# Tuning a nanobody against NifZ

The target is the Vibrio nitrogen fixation protein NifZ, possibly just one domain of it: MYKETRFDVGDQARVVRTVRNDGSFEHGSKKGDCLVEAGAVGFVRSFGYYLQNKVVYRVYFPDVDREIGVKSEELISAELNWHPNPYHLKQEVVLASGLAHHGQLIAKKGDVVTIIRIHRDMDSGELSYQVQFSGRWVWLPLKAIAQGAELDTDVELDTDVKLMAQVG

The starting binder is a nanobody, numbered sequentially along its chain: EVQLVESGGGLVQAGGSLRLSCAASGSISSILAMGWYRQAPGKQRVVVASINSKGSTLYSNSVKGRFTISRDNAKNTVYLQMNSLKPEDTAVYYCWLYDSSGNSYWGQGTQVTVSS

In silico complex, binder last:
Amino acid sequence: MYKETRFDVGDQARVVRTVRNDGSFEHGSKKGDCLVEAGAVGFVRSFGYYLQNKVVYRVYFPDVDREIGVKSEELISAELNWHPNPYHLKQEVVLASGLAHHGQLIAKKGDVVTIIRIHRDMDSGELSYQVQFSGRWVWLPLKAIAQGAELDTDVELDTDVKLMAQVG
Amino acid sequence: EVQLVESGGGLVQAGGSLRLSCAASGSISSILAMGWYRQAPGKQRVVVASINSKGSTLYSNSVKGRFTISRDNAKNTVYLQMNSLKPEDTAVYYCWLYDSSGNSYWGQGTQVTVSS
């Protein structure tokens, strides 16, 4: 059974990661060159299937005058608010709030934690980060990391770190 | 071939309004999207607003709430109603059309100048 498409022809879609030439895009580009920047909006012209039933979209990006194949998981609706990812894997970041688990404080505002995974919710466009500190792994929303403003209240964690790490 | 002709640009005082029109003519395949881009002196051409074949619209943050894109499918014409104009809206405005065959077309541009 073929996987259902998320976009129709003519829909506006946004790439969530910068698309680079892997060596297969020959015209006007070398391996490693940026073809399309993360956050760019394009128009779906068509779709196809690869690896039996996975969806790939042909998306035209007017700003760079390119049409490229983009996997469904690399696209979100352009109607969603765009949340650029300001962080990278292995980056040390500062907590904007204390962290609590079952009402007990497990980290303080200002503590340094390390990003080990980054996740974007494809239905909302919102980012979350799995961070490591003091032998623990927890998922945090973007707002729990300092971006020039600090939160007044602690963030209560909804999930067990080990469970989230096993799911990936 | 498809040709796009923009009209409606000009000089207007800040706070004023303009309405841009763009008529598409020629051998037109099914239109997937039409829109407006603008280029200020010394800057890159950037999206202002677009509208797809289903009528779904997208606006840049700098114009949201002030500009309205609309389309007349019978005339293959797209409009941009620009209200509450600011000096930073000064640019050449380009009409854009994308069709089902993968062709992208650009107009010659119309100057919009907003004075203080």

Every structure and outcome here is a model's prediction, and none is a laboratory measurement.

## W96→F + S100→W

With W96→F + S100→W, both in CDR3, the modelled interface improves. The smaller ring at 96 still meets the target's F43 and P62, though it lets go of Y60. Binder S100 only grazes target R45, whereas tryptophan reaches V9, plausibly adding nonpolar contact. Either mutation could be responsible, and the pair becomes the baseline.

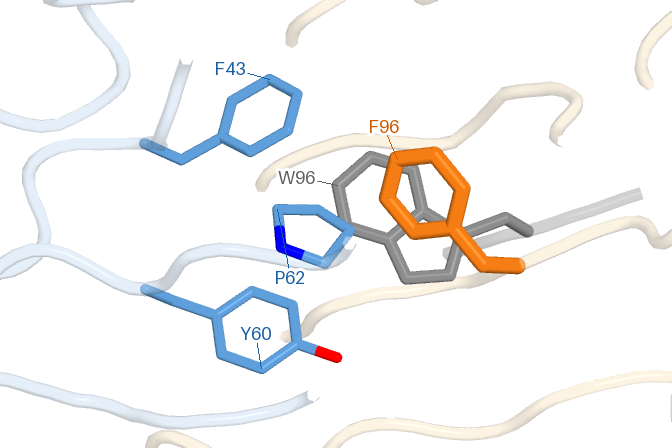
W96→F beside target F43, Y60 and P62, with the old side chain gray, the new one orange and target residues blue. Each close-up shows one of several predicted models, with close polar atoms joined by dashes; the text counts only contacts that most of the models share.

## Y98→R + S101→I

Y98→R + S101→I is predicted to impair binding severely, leaving no reliable docking position. In the baseline, binder Y98 lies against target R45 and Y60 and hydrogen-bonds to R45 and E67, while S101 is peripheral. Placing arginine beside the positively charged R45 is a likely problem, although the isoleucine may contribute. Both are dropped.

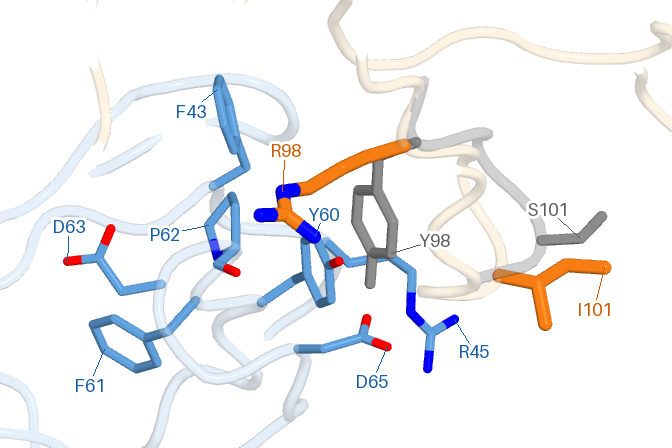
Y98→R + S101→I laid onto the baseline pose, near target F43, R45, Y60 and P62.

## A33→G

A33→G, in CDR1, is computed to be favorable. It removes a methyl group that rests on target F43, and binder L32 and S50 lose touch with that ring too. In exchange, binder N52 reaches F43 and framework Y37 hydrogen-bonds to target D63. The extra room may let the surfaces settle differently. Glycine joins the baseline.

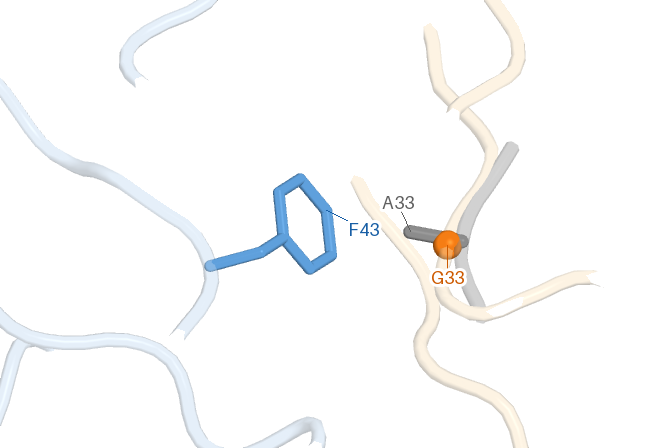
A33→G next to target F43.

## L32→F + F96→Y

The modelled interface deteriorates with L32→F + F96→Y. The ring at 32 adds target F43 to an existing R45 contact, but tyrosine at 96 loses F43 and keeps only P62. The binder's Y37 trades its hydrogen bond to target D63 for one to the P62 backbone, S50 loses its bond to target Q12, and K54 its salt bridge to target D8. Added bulk may be displacing these polar pairs. The baseline stands.

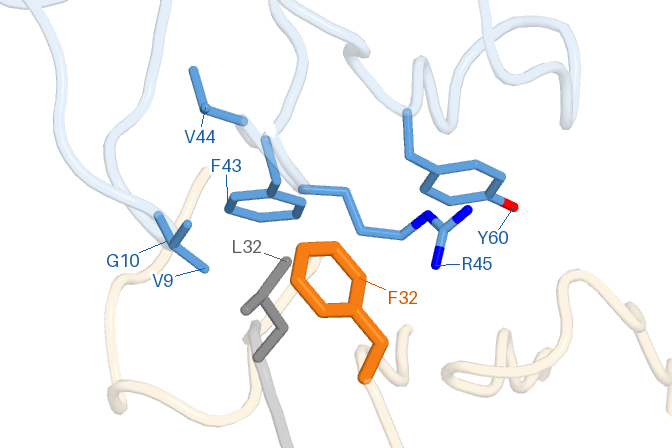
L32→F among target V9, G10, F43, V44, R45 and Y60.

## I51→L + L58→A

I51→L + L58→A, both in CDR2, is predicted to improve binding. Position 51 stays marginal to the interface. Shortening 58 swaps its contact with target Q12 for V41 while keeping A78, and binder S50 and S56 gain backbone hydrogen bonds to Q12. A smaller side chain may let CDR2 approach more closely, though neither mutation is tested alone. Both enter the baseline, despite the loss of the bond between binder Y37 and target D63.

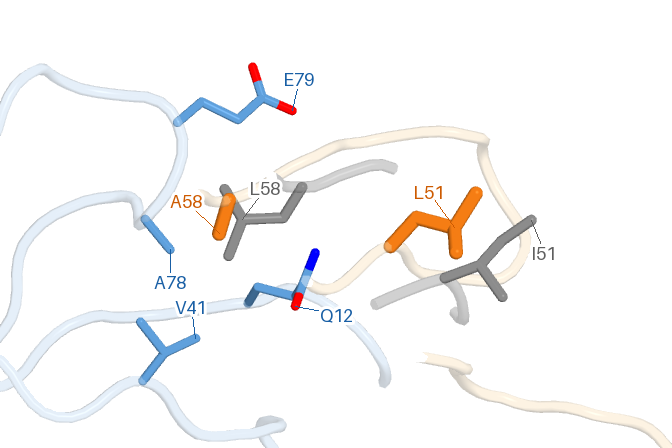
I51→L + L58→A with target Q12, V41, A78 and E79.

## S50→R + F96→E

S50→R + F96→E is computed to be strongly unfavorable, and the model cannot place the binder with any certainty. Binder S50 normally hydrogen-bonds to target Q12, and F96 now sits against target Y60 and P62. Arginine probably crowds the first site, while glutamate brings charge to a largely nonpolar one. Neither is kept.

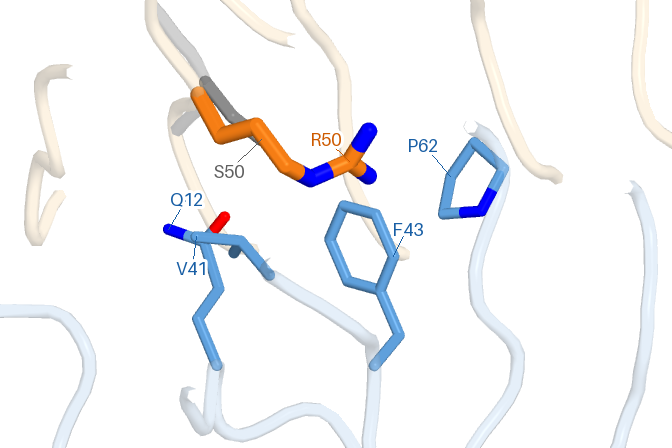
S50→R overlaid on the baseline pose, with target Q12, V41, F43 and P62.

## G102→Q

G102→Q leaves the modelled interface about as good as before. Glutamine extends from CDR3 to target R45, which glycine hardly reaches, but binder Y98 loses its packing against R45 and W100 its backbone hydrogen bond to it. The gain and losses may cancel, and glycine stays.

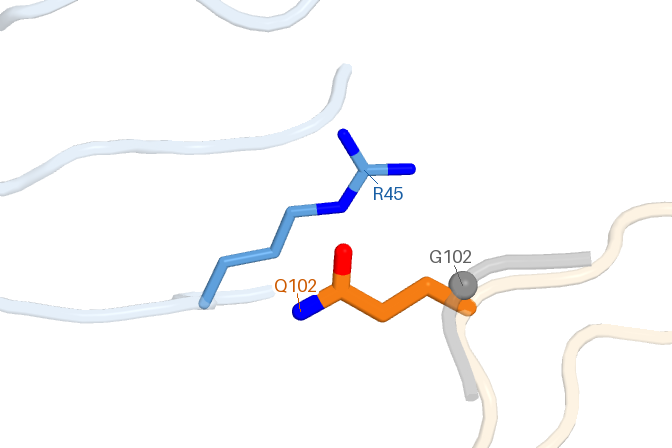
G102→Q beside target R45.

## G33→T

G33→T is predicted to impair binding. Threonine restores contact with target F43, yet binder S50 loses its backbone hydrogen bond to target Q12. Since alanine also fares worse than glycine, a side chain here seems to get in the way. The baseline keeps G33.

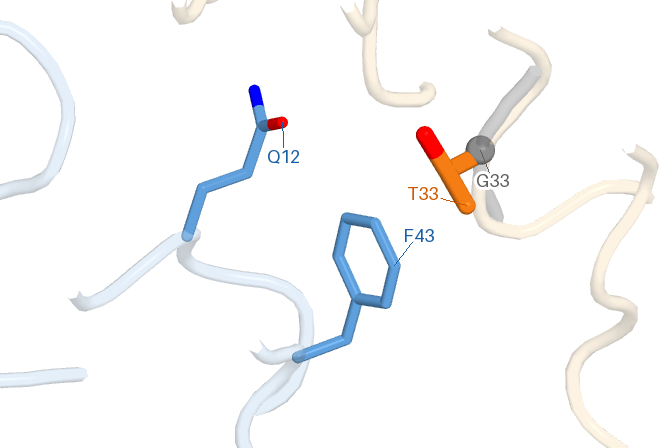
G33→T with target Q12 and F43.

## Y98→F

With Y98→F, the modelled interface deteriorates. The ring still touches target F43, R45 and Y60, but without its hydroxyl it no longer hydrogen-bonds to R45. Binder S50's backbone bond to target Q12 and W100's contact with target G10 also disappear. The hydroxyl may help position this particular ring, and tyrosine is retained.

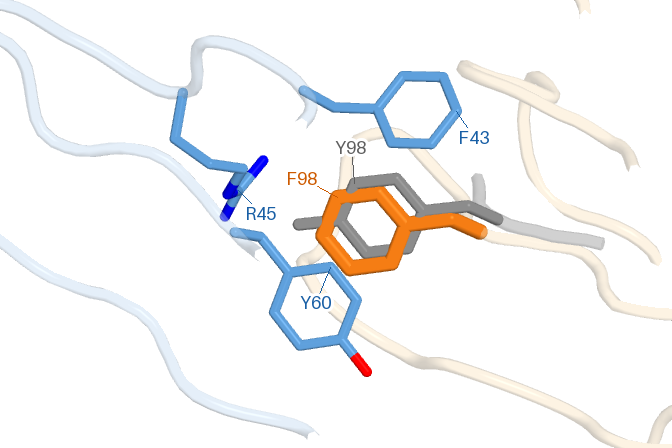
Y98→F against target F43, R45 and Y60.

## L32→S

L32→S is computed to be roughly neutral. Leucine contacts target G10 and F43, while serine merely brushes G10, so that packing appears dispensable. Binder S50's backbone bond to target Q12 vanishes here too, suggesting that its loss alone need not hurt. The baseline is unchanged.

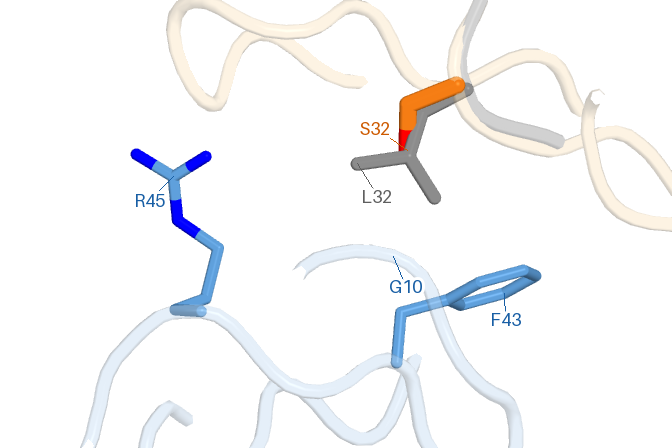
L32→S near target G10, F43 and R45.

## Y98→L

For Y98→L, predicted binding hardly changes. Leucine keeps target F43 and Y60 but gives up R45 entirely, and binder N52 and W100 lose contact with target Q12 and G10, respectively. Neither an aromatic ring nor the R45 bond seems essential, then. The contacts do not explain why leucine does better than phenylalanine. Y98 stays.

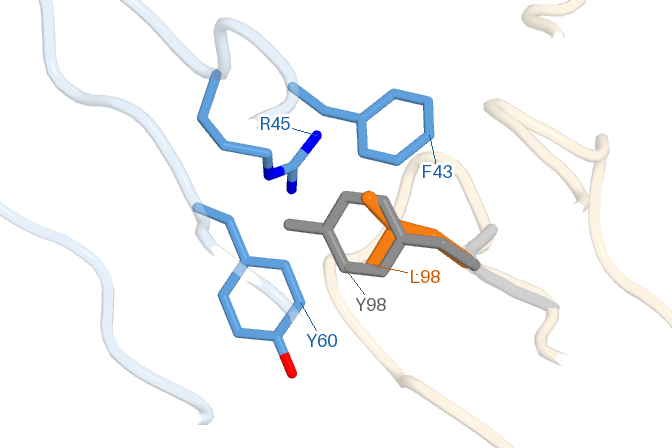
Y98→L with target F43, R45 and Y60.

## L51→F + T57→I

The modelled interface holds steady with L51→F + T57→I. Before and after, 51 only skims target Q12 and F43, and 57 skims Q12, A78 and E79. These CDR2 side chains probably contribute little directly, and the pair is not adopted.

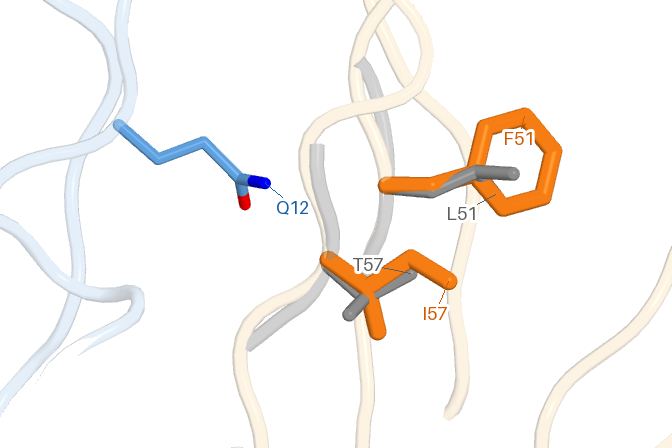
L51→F + T57→I near target Q12.

## L32→V + S104→A

L32→V + S104→A makes no appreciable difference to predicted binding. Valine keeps target F43 but loses G10, as does binder W100. Alanine at 104 still touches target Y60 without serine's hydrogen bond, which suggests that the bond is optional. The baseline stands.

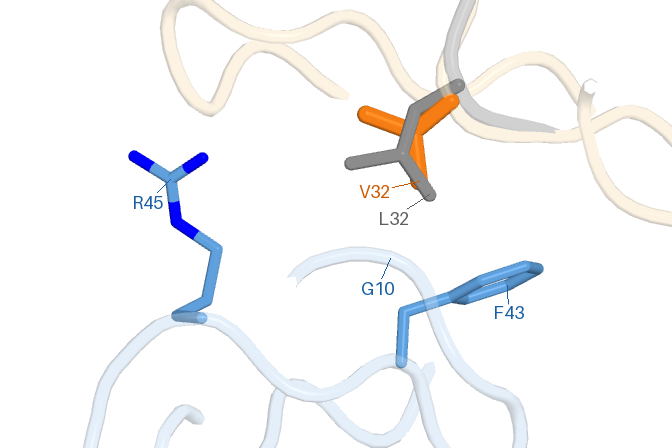
L32→V beside target G10, F43 and R45.

## Y98→T

Y98→T is computed to be unfavorable. Threonine preserves a hydrogen bond to target R45 and contact with F43, but no longer lies against R45 or Y60. Binder S50 and W100 also lose their backbone bonds to target Q12 and R45, respectively. Given leucine's result, reaching Y60 may matter more than bonding to R45, though phenylalanine shows that reach is not enough. Tyrosine remains.

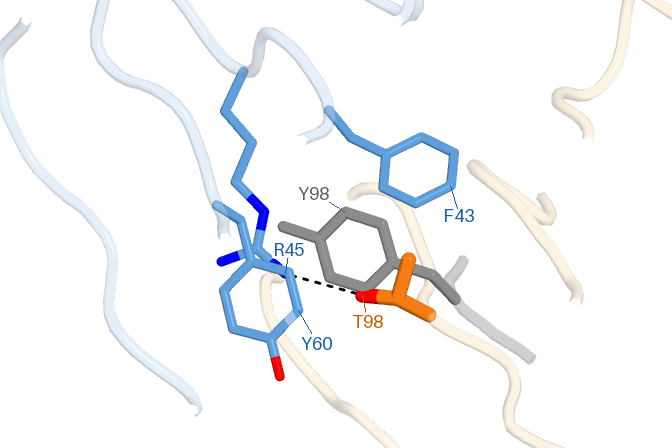
Y98→T with target F43, R45 and Y60.

## S56→T + S101→Y

Under S56→T + S101→Y, the modelled interface deteriorates. Threonine keeps the backbone bond to target Q12 and still touches E79, but loses serine's hydrogen bond to that acid. Tyrosine at 101 builds no real contact with target R45. Binder S50's backbone bond and W100's contact with target G10 go as well. The lost E79 bond is a plausible cause, though not an isolated one, and both mutations are discarded.

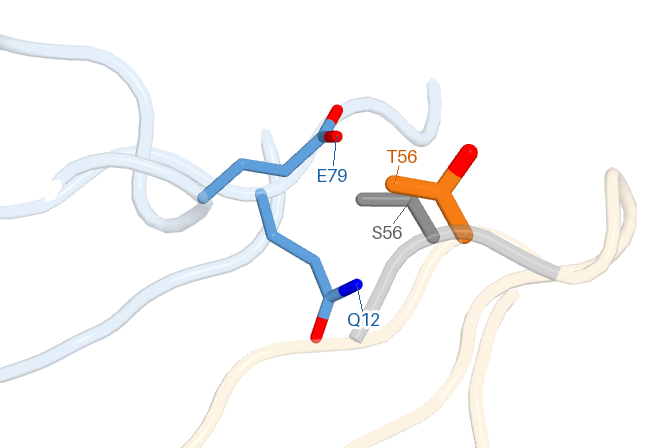
S56→T between target Q12 and E79.

## G33→K + N52→L

G33→K + N52→L is predicted to impair binding drastically, with no dependable model of the complex. Lysine puts a long, charged chain beside target F43, where even threonine is unfavorable. Leucine cannot reproduce the hydrogen bond from binder N52's amide to the target's G10 backbone. Either could be damaging, and neither is carried forward.

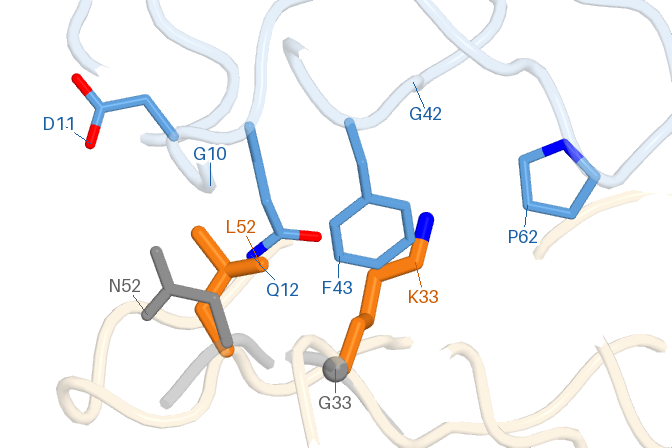
G33→K + N52→L superimposed on the baseline pose, near target G10, D11, Q12 and F43.

## F96→Y + S101→T

F96→Y + S101→T is computed to be unfavorable. Tyrosine keeps target P62 but loses Y60, while 101 remains at the fringe of R45. Binder S50's backbone bond and W100's contact with target G10 are lost again. Both variants containing Y96 fare worse, hinting that a hydroxyl fits poorly here, but each carries a second mutation. The baseline keeps F96 and S101.

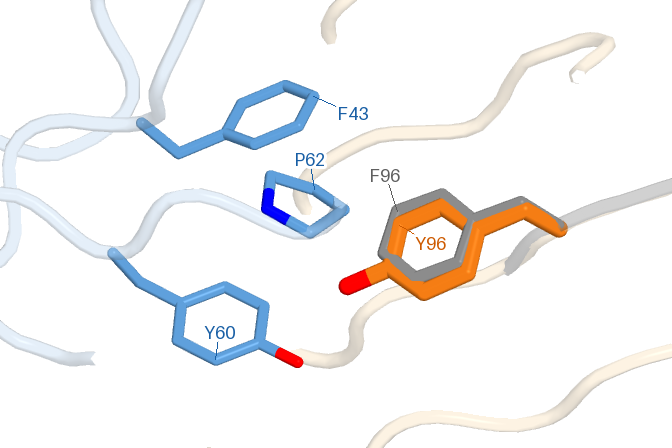
F96→Y with target F43, Y60 and P62.

## The resulting design

The best design carries A33→G + I51→L + L58→A + W96→F + S100→W. It is predicted to bind far better than the starting nanobody, although confidence in its modelled interface is only moderate.

Its sequence is: EVQLVESGGGLVQAGGSLRLSCAASGSISSILGMGWYRQAPGKQRVVVASLNSKGSTAYSNSVKGRFTISRDNAKNTVYLQMNSLKPEDTAVYYCFLYDWSGNSYWGQGTQVTVSS

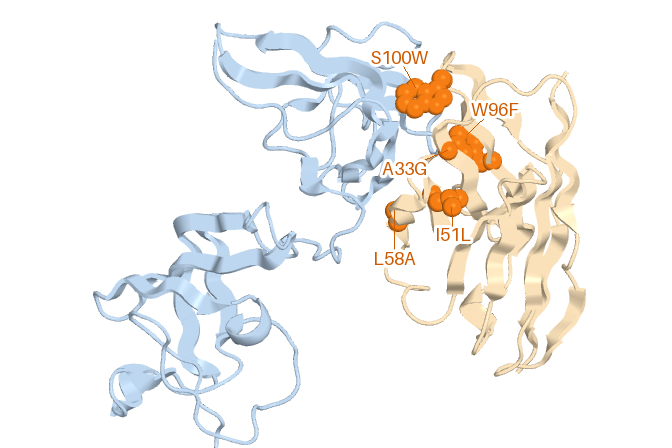
The final complex, with NifZ pale blue, the nanobody pale orange and the mutated side chains as orange spheres.

## What NifZ wants from a binder

The predictions favor nonpolar coverage of the target's F43, Y60 and P62. On the binder, that means phenylalanine at 96 and tyrosine at 98, where leucine does about as well. Tryptophan at 100, introduced together with F96, extends the contact to target V9 and G10. Framework Y37 and W106 also meet target P62, but are never varied.

In CDR2, the predictions favor keeping small polar residues: binder S50 for target Q12, N52 for the G10 backbone and S56 for E79. The evidence for each comes from paired mutations. Leaving room also appears useful, with glycine at binder position 33 and probably alanine at 58, facing target V41 and A78. Binder positions 32, 51, 57, 102 and 104 tolerate some substitutions.

The changes to avoid are a side chain at 33, phenylalanine or threonine at 98, and probably tyrosine at 96. Above all, be wary of charge at binder positions 33, 50, 96 and 98: every variant that introduces it there, always as part of a pair of mutations, is predicted to bind far worse.